Researcher: The target is a MEDS domain-containing protein from Streptomyces: MAQHTAAAGQETAVSWDGIPVAPGDHLCALYRGPTERDELVRPFLADGLRAGHICLLLAAPDDATSFRETLAAHETPSGDGPSGRLQIKVPQDGYLEDGAFDGDRMLRRMADWSAEMFHGHDGDMARLTADMSWAGPLLRPAFIRGLIRYEMRVAPWLGSYPQVGVCMYDLEVFGGDLIVPLVKAHAKIWVGGRLVENPYHLVG

The starting nanobody, numbered sequentially like the target, is: QLQLVESGGGLVQAGGSMRLSCAASGTSSIASMGWHRQAPGKQRELVAKIIFLVTKYDDSVKGRFTISRDNTKNTVYLQMNSLKVEDTAVYYCAAKNWYNTGIAYWGQGTQVTVSS

The two are predicted to dock like this:
């Protein structure tokens, strides 16, 4: 709670468990089951809303309803009109538009969403989070290769705006052999309640 | 703490041009910078804003004003062309740190007066 105005010549970092998170970062969060996911993402988004950030969460419809209800209290009107600071999407809005994953289309959709955040809603910083559990029924080697290619392209795109991206992977859905290549696309990893630098990060 | 210093205001004849500058110091974590103006008896209004490479303009200045940013100097500029009497106002530089975008930092303002 000592995150008040920073001293002259210093800046207050957005951090997760003491490790800096900066605009442009592409984080991989590994969790086991919905309880751990909620404990990871709910404080992250609540802090973002309190800091004036636009916050996006992509989650399954039942989870989306729950998150909307529990996060609404943190979405304080700015006084400049209706607040659009909390945005909750479901897989059908992007990843599974038309029932199938298409990485190029998803990148275009995310670009449209961020453009609206910064042009239409006068945003200055955004936190983009996505629960990747929608992929469970689709896990085959060819799909995973496509998902890895998509993740590698997300990182350079994140630098287009002052935003941070968090892709959340349920270890109960993604087995160890399947998750390792996906992790390599991310510079920072949240796992076991800790955020660490990824020593295996493939350069973006 | 973030400090903003404006320069470049003054008196100019209608149809003329003027360039405002705003230098930021005290932090390198700036998410957005921009210009607002307040004419006598009116509310402060956004003129132009720059976020990374994205620019946004009030309709009344679009095509006449250009905002730009020099990241190596943490300085934002407002090039004002084809000035009109109604552009007369105090122009304020504004900036937000990405750690808390609910707080805007303001310069002291610089007077721009457009005479006919």
């Amino acid at each position: 709670m000592a995150q008040h105005t920073a001293a002259a010549g210093q800046e207050t970092a957005v951090s997760w468990d003491g490790i800096p998170v900066a605009p442009g970062d592409h984080l991989c969060a590994l969790y086991r089951g919905p309880t751990e996911r909620d404990e990871l993402v709910r404080p992250f988004l609540a802090d973002g809303l309190r800091a004036g950030h636009i916050c996006l969460l992509l989650a399954a419809p039942d989870d989306a309803t729950s998150f909307r209800e529990t996060l609404a209290a943190h979405e304080t009107p700015s006084g400049d009109g209706p607040s659009g600071r909390l945005q909750i999407k479901v897989p059908q809005d992007g990843y599974l538009e038309d029932g199938a994953f298409d990485g190029d289309r998803m990148l275009r959709r995310m670009a449209d969403w961020s453009a609206e955040m910064f042009h239409g809603h006068d945003g200055d910083m955004a936190r983009l989070t996505a629960d990747m559990s929608w992929a469970g029924p689709l896990l085959r080697p060819a799909f995973i290769r496509g998902l890895i290619r998509y993740e590698m392209r997300v990182a350079p795109w994140l630098g287009s705006y002052p935003q941070v991206g968090v892709c959340m992977y349920d270890l109960e859905v993604f087995g160890g052999d399947l998750i390792v290549p996906l992790v390599k696309a991310h510079a920072k990893i949240w796992v076991g309640g800790r955020l660490v630098e990824n020593p295996y990060h493939l350069v973006g | 703490q973030l400090q903003l210093v404006e320069s470049g205001g003054g008196l100019v004849q209608a149809g003329g041009s003027m360039r405002l500058s705003c230098a930021a110091s005290g932090t390198s974590s700036i998410a957005s910078m921009g210009w607002h103006r307040q004419a006598p008896g009116k509310q402060r209004e956004l003129v132009a804003k720059i976020i990374f490479l994205v620019t946004k303009y009030d309709d009344s200045v679009k095509g006449r004003f250009t905002i730009s940013r020099d990241n190596t100097k943490n300085t934002v500029y407002l090039q004002m062309n084809s000035l009109k009497v109604e552009d007369t106002a105090v122009y304020y530089c504004a900036a937000k740190n990405w750690y808390n975008t609910g707080i805007a930092y303001w310069g002291q303002g610089t007077q721009v007066t457009v005479s006919s």

Modeller: Every structure and change in binding here is predicted rather than measured.

Researcher: Should p.Trp98Tyr, in the binder's CDR3, go into the affinity-maturation round?

Modeller: No; it is predicted to undermine binding, so the starting design remains the current lead. Neither version can be placed reliably on the target, so contacts cannot explain why the smaller ring does worse.

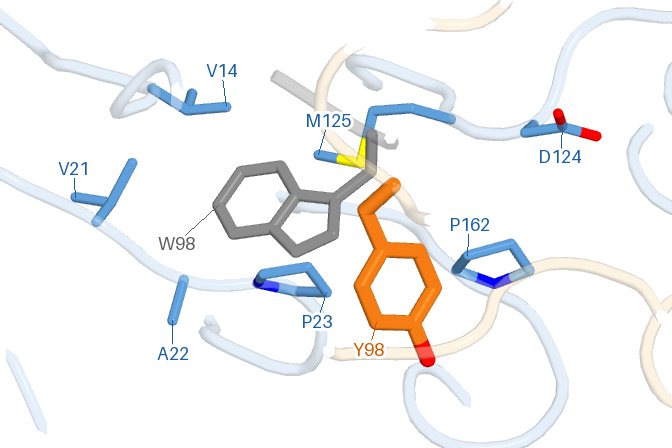
The p.Trp98Tyr edit, with the old side chain gray, the new one orange and target residues, including Val21, Pro23 and Pro162, blue. Dashes in these pictures mark polar contacts in a single prediction; only those that persist from model to model count as bonds in the text.

Researcher: After p.Lys96Asn, also in CDR3, does the binder attach better?

Modeller: No, it is expected to attach less well. Asparagine is shorter and lacks the positive charge, but with both poses uncertain, the cause stays open.

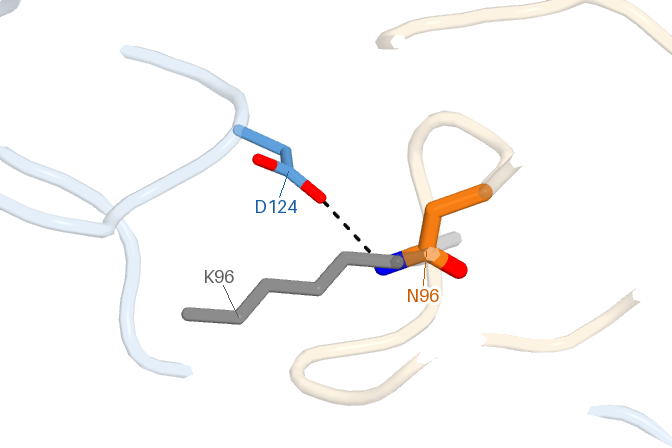
The p.Lys96Asn edit beside target Asp124.

Researcher: True or false: relative to the current lead, p.Trp98Phe would favor binding.

Modeller: False; it is predicted to disfavor binding. There is again no dependable pose, though two smaller aromatics falling short suggests that tryptophan's broad ring or its NH matters.

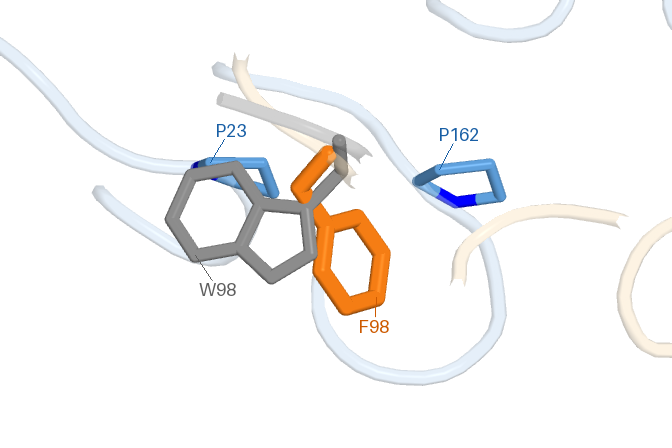
The p.Trp98Phe edit near target Pro23 and Pro162, with the old binder laid onto the new pose.

Researcher: Evaluate p.Phe52Gly, in CDR2, against the current lead.

Modeller: It probably outperforms it, and becomes the current lead. The binder now takes a credible pose, with Gly52 just grazing target Ser160, Tyr161 and Pro162. Glycine offers little contact itself, so removing the ring may relieve crowding or let the loop bend to fit.

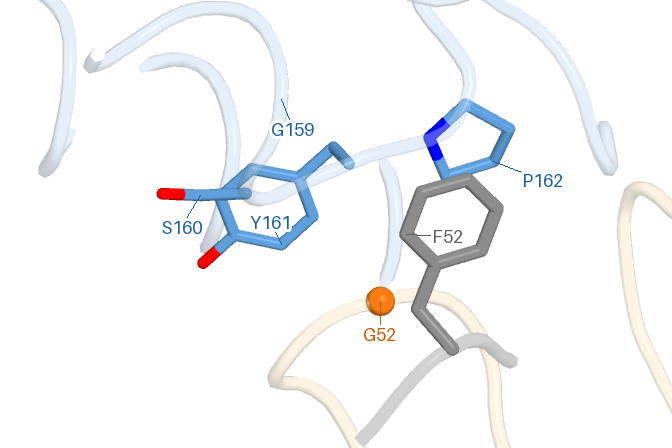
The p.Phe52Gly edit beside target Ser160, Tyr161 and Pro162.

Researcher: Is p.Lys56Tyr, in CDR2, likely to harm binding?

Modeller: Yes, the predicted harm is large, so lysine stays. Lys56 hydrogen-bonds to the backbone of target Phe118, His119 and His121 and rests against His119. With tyrosine, the pose becomes uncertain. A flexible, positively charged side chain plausibly suits the exposed carbonyls where this target helix ends.

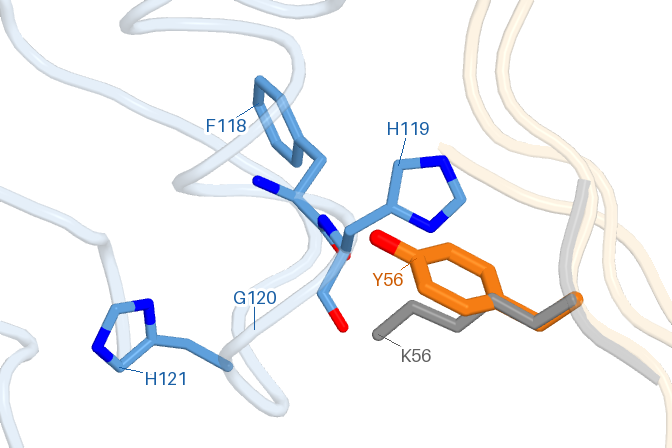
The p.Lys56Tyr variant laid onto the earlier design's pose, near target Phe118, His119 and His121.

Researcher: Should p.Ser32Arg, in CDR1, go into affinity maturation?

Modeller: No; it is predicted to undermine binding severely. Ser32 sits against target Asp124 and hydrogen-bonds to it, while the arginine variant has no reliable placement. Arginine complements the charge but may be too large for the space.

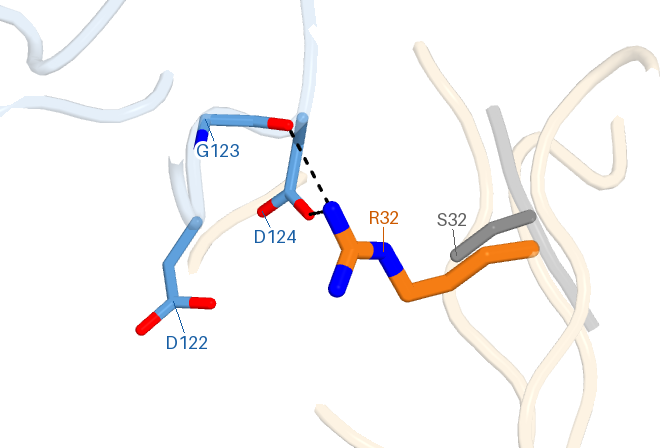
The p.Ser32Arg edit near target Asp122, Gly123 and Asp124.

Researcher: Does the binder attach better after p.Lys49His, in CDR2?

Modeller: No, it is expected to attach far less well. Lys49 forms a salt bridge with target Asp124, and histidine leaves the pose unresolved. Shorter and mostly neutral, it probably cannot replace that pairing.

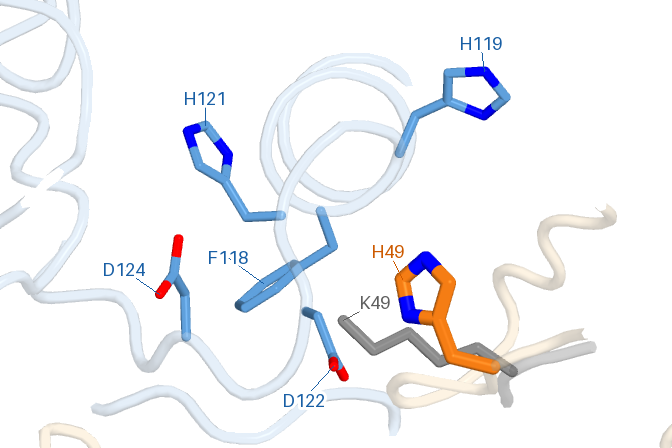
The p.Lys49His edit near target Asp122 and Asp124.

Researcher: True or false: p.Lys56Asn would favor binding.

Modeller: False; modelled binding is much worse, with no trustworthy pose. Asparagine can donate hydrogen bonds, but probably lacks the reach and charge that lysine brings to the backbone of target Phe118, His119 and His121.

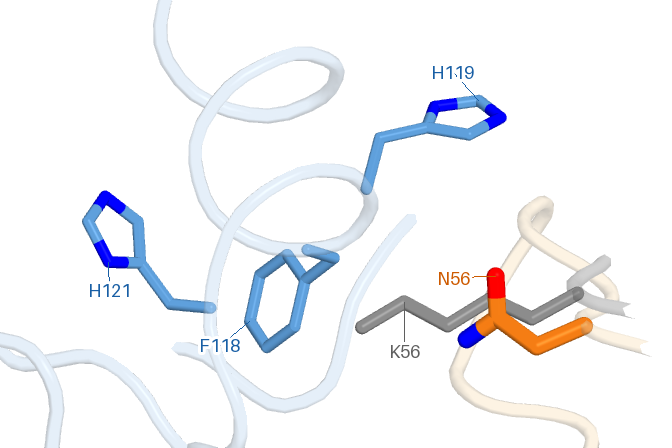
The p.Lys56Asn edit beside target Phe118, His119 and His121.

Researcher: Evaluate p.Leu53Asp, in CDR2, against the current lead.

Modeller: It probably outperforms it, and joins Gly52 in the current lead. Leu53 lies against target Ser160 and Tyr161, with a backbone-to-backbone hydrogen bond to Ser160. Asp53 instead touches and hydrogen-bonds to Tyr161, suggesting that a polar group suits this spot.

Elsewhere, binder Thr101 gains contact with target Met125, while binder Ala31, Trp98 and Tyr99 lose packing against target Asp124, Val21 and Val14, respectively. The new bond may therefore be only part of the explanation.

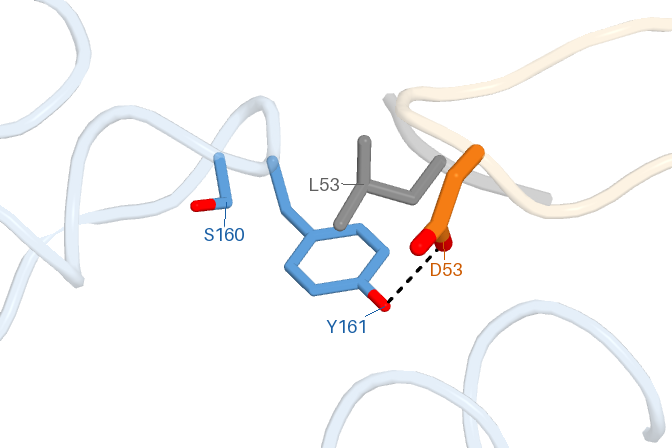
The p.Leu53Asp edit beside target Ser160 and Tyr161.

Researcher: Is p.Ile103Val, in CDR3, likely to be harmful?

Modeller: Yes, it is predicted to be very harmful, so isoleucine stays. Ile103 only brushes target Ala7, and valine makes no lasting contact. Binder Thr101 also loses target Met125. These small differences hardly explain so large a drop, though isoleucine may support the loop's shape.

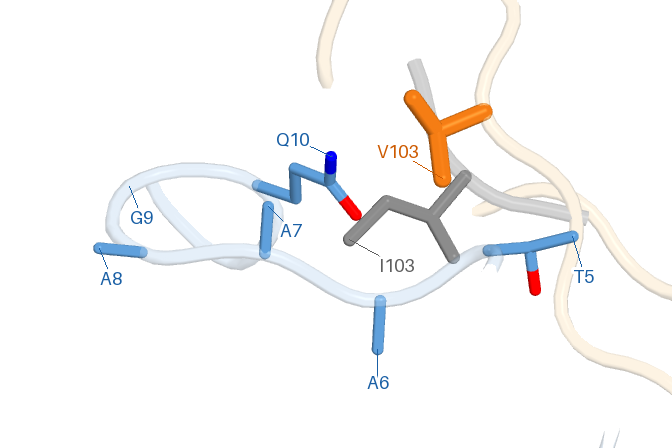
The p.Ile103Val edit near target Thr5, Ala7 and Gln10.

Researcher: Should p.Tyr99Glu/p.Tyr105Thr, both in CDR3, go into affinity maturation?

Modeller: No; the pair is predicted to undermine binding badly. Tyr99 lies against target Ala13, their backbones hydrogen-bonded, whereas Glu99 holds no stable contact. Neither residue at binder position 105 steadily engages the target, and binder Asp53 loses its packing with target Tyr161. The loss at Ala13 is a plausible cause, but the two edits cannot be separated.

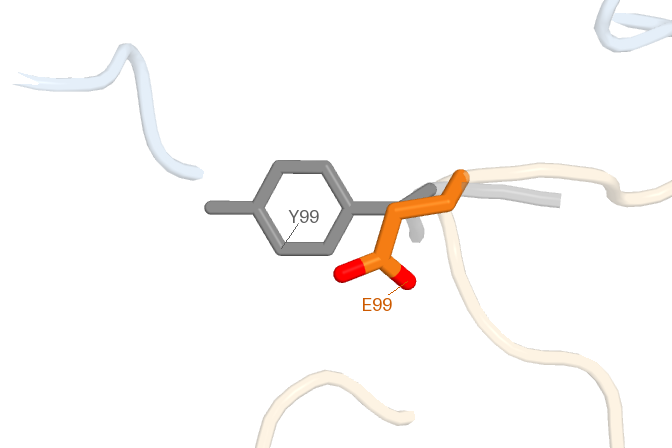
The p.Tyr99Glu edit, with the old binder laid onto the new pose and no target residue close enough to draw.

Researcher: With p.Tyr99Ile alone, does the binder attach better?

Modeller: No, it is expected to attach much less well. Tyrosine's contacts with target Ala13 give way to an uncertain pose, so hydrophobic character alone appears insufficient here.

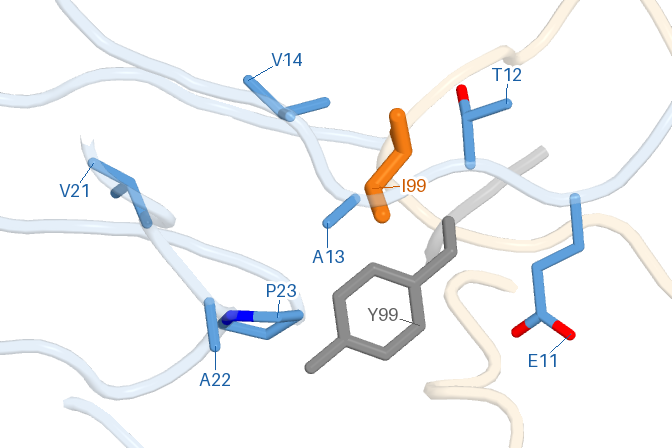
The p.Tyr99Ile edit near target Glu11, Ala13 and Val14.

Researcher: True or false: with Asp53 now in the binder, p.Lys56Asn would favor binding.

Modeller: False; it is again predicted to disfavor binding strongly. Here Lys56 bonds to the backbone of target Phe118 and His121 and leans on His119, while asparagine yields no convincing pose. The preference for lysine survives the nearby edit.

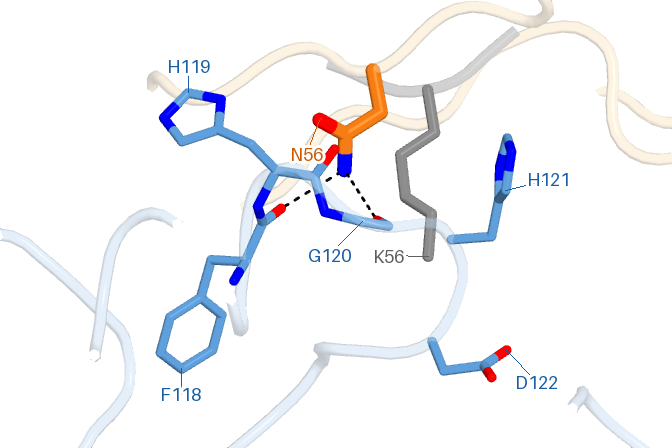
The p.Lys56Asn edit near target Phe118, His119, His121 and Asp122.

Researcher: Evaluate p.Asp53Pro against the current lead.

Modeller: It probably underperforms it. Proline still touches target Tyr161 but loses the hydrogen bond, and the binder shifts. Binder Val54 loses target Ala115. Binder Trp98 gives up target Pro162 and its bond to the Val21 backbone, gaining packing with Val21 and a backbone hydrogen bond to target His53. Binder Lys56 regains its bond to the target His119 backbone, but the gains apparently fail to cover the losses.

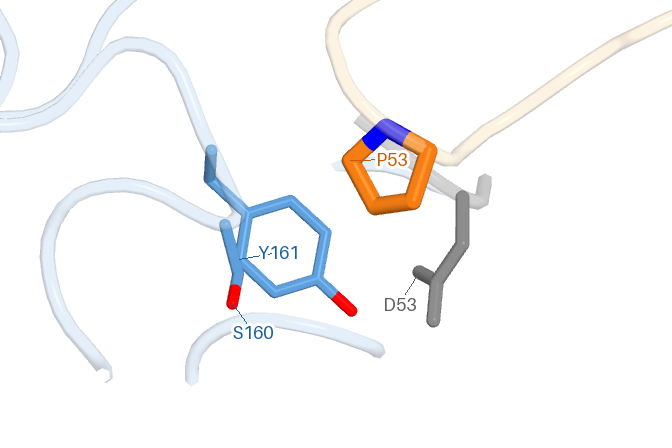
The p.Asp53Pro edit beside target Ser160 and Tyr161.

Researcher: Is p.Val54Leu, in CDR2, likely to harm binding?

Modeller: Yes, the predicted loss is large. Val54 nestles against Ala115, Phe118 and His119 on a target helix, and leucine keeps only the latter two. The binder moves, costing Asp53 its contacts with target Tyr161 and Trp98 its bond to the target Val21 backbone. New contacts, including a salt bridge from binder Lys49 to target Asp122, do not compensate. The longer side chain probably pushes the loop out of position.

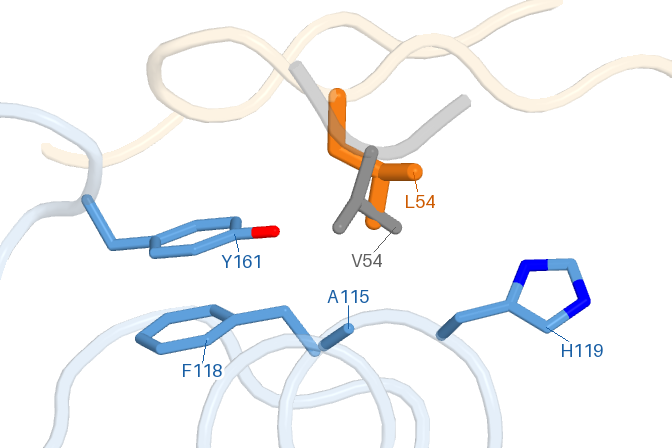
The p.Val54Leu edit beside target Ala115, Phe118, His119 and Tyr161.

Researcher: Should p.Lys56His go into affinity maturation?

Modeller: No; it is predicted to undermine binding sharply, and the variant cannot be placed with confidence. Like tyrosine and asparagine, histidine seems unable to reproduce lysine's charged reach to the backbone of target Phe118 and His121.

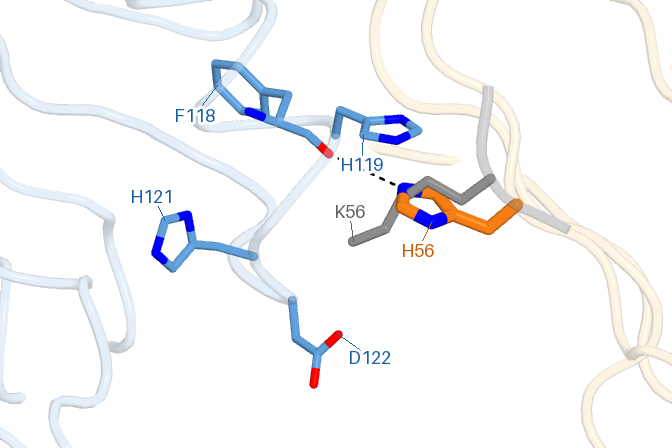
The p.Lys56His edit near target Phe118, His119 and His121.

Researcher: After p.Asp53Lys/p.Tyr99Thr, in CDR2 and CDR3, does the binder attach better?

Modeller: Yes, it is expected to attach better, and both edits enter the current lead. Lys53 lacks aspartate's hydrogen bond to target Tyr161 but lies against both Ser160 and Tyr161. Thr99 trades tyrosine's contacts with target Ala13 for packing against Glu11 and a hydrogen bond from its own backbone to target His53.

Binder Asn100 now bonds to the backbone of target Thr12 and Ala13, and binder Ile51 meets target Asp124, while binder Thr101 loses target Met125. A better-seated CDR3 may contribute, but neither edit can be credited alone.

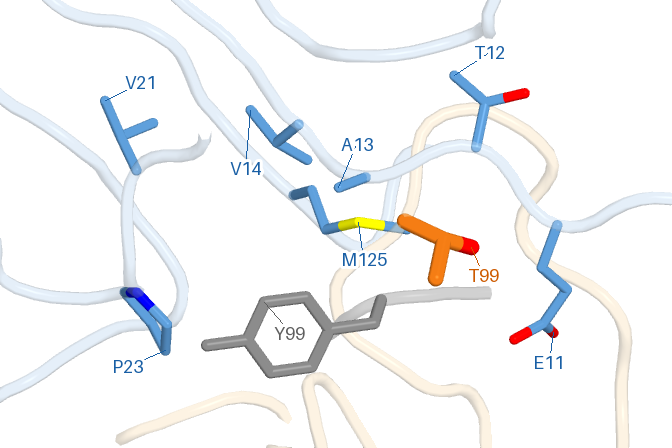
The p.Tyr99Thr edit near target Glu11, Thr12 and Ala13.

Researcher: Which design ranks best overall?

Modeller: The one carrying p.Phe52Gly/p.Leu53Lys/p.Tyr99Thr relative to the start. Its predicted binding is far better than the start's, and its interface is modelled with confidence. Its sequence is: QLQLVESGGGLVQAGGSMRLSCAASGTSSIASMGWHRQAPGKQRELVAKIIGKVTKYDDSVKGRFTISRDNTKNTVYLQMNSLKVEDTAVYYCAAKNWTNTGIAYWGQGTQVTVSS

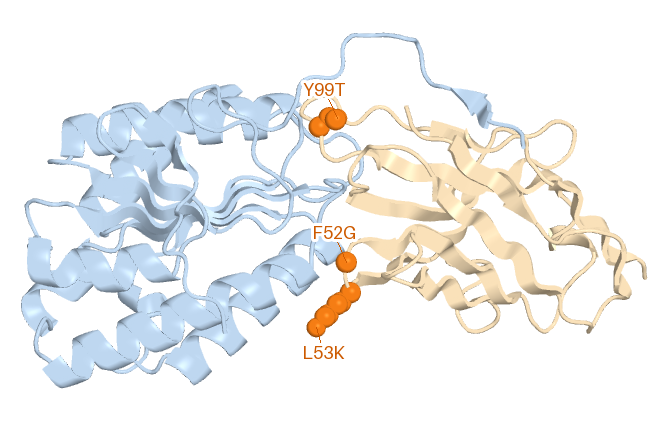
The whole final complex, with the target pale blue, the binder pale orange and side chains that differ from the start as orange spheres.

Researcher: What does this target want from a binder?

Modeller: The predictions favor positive charges and a small polar group around target Asp124: binder Lys49 and Lys96 form salt bridges with it, and Ser32 adds a hydrogen bond. At the target helix bearing Phe118 and His119, they favor compact Val54 against the side and long, charged Lys56 at the end. Beside target Ser160 to Pro162, they prefer glycine to phenylalanine at binder position 52, and apparently a polar residue at 53.

In CDR3, they favor Trp98, whose broad ring covers a largely hydrophobic target patch including Val14, Pro23, Met125, Pro162 and Val164. Binder Thr99, assessed only alongside Lys53, joins Asn100, Ile103 and Tyr105 in holding the target loop from Glu11 to Ala13.

They argue against replacing the binder's lysines at 49, 56 or 96, adding bulk at 32 or 54, shrinking Trp98 or Ile103, and placing proline at 53 or isoleucine at 99, as well as the p.Tyr99Glu/p.Tyr105Thr pair. Even one carbon added at 54 or removed at 103 carries a large predicted cost.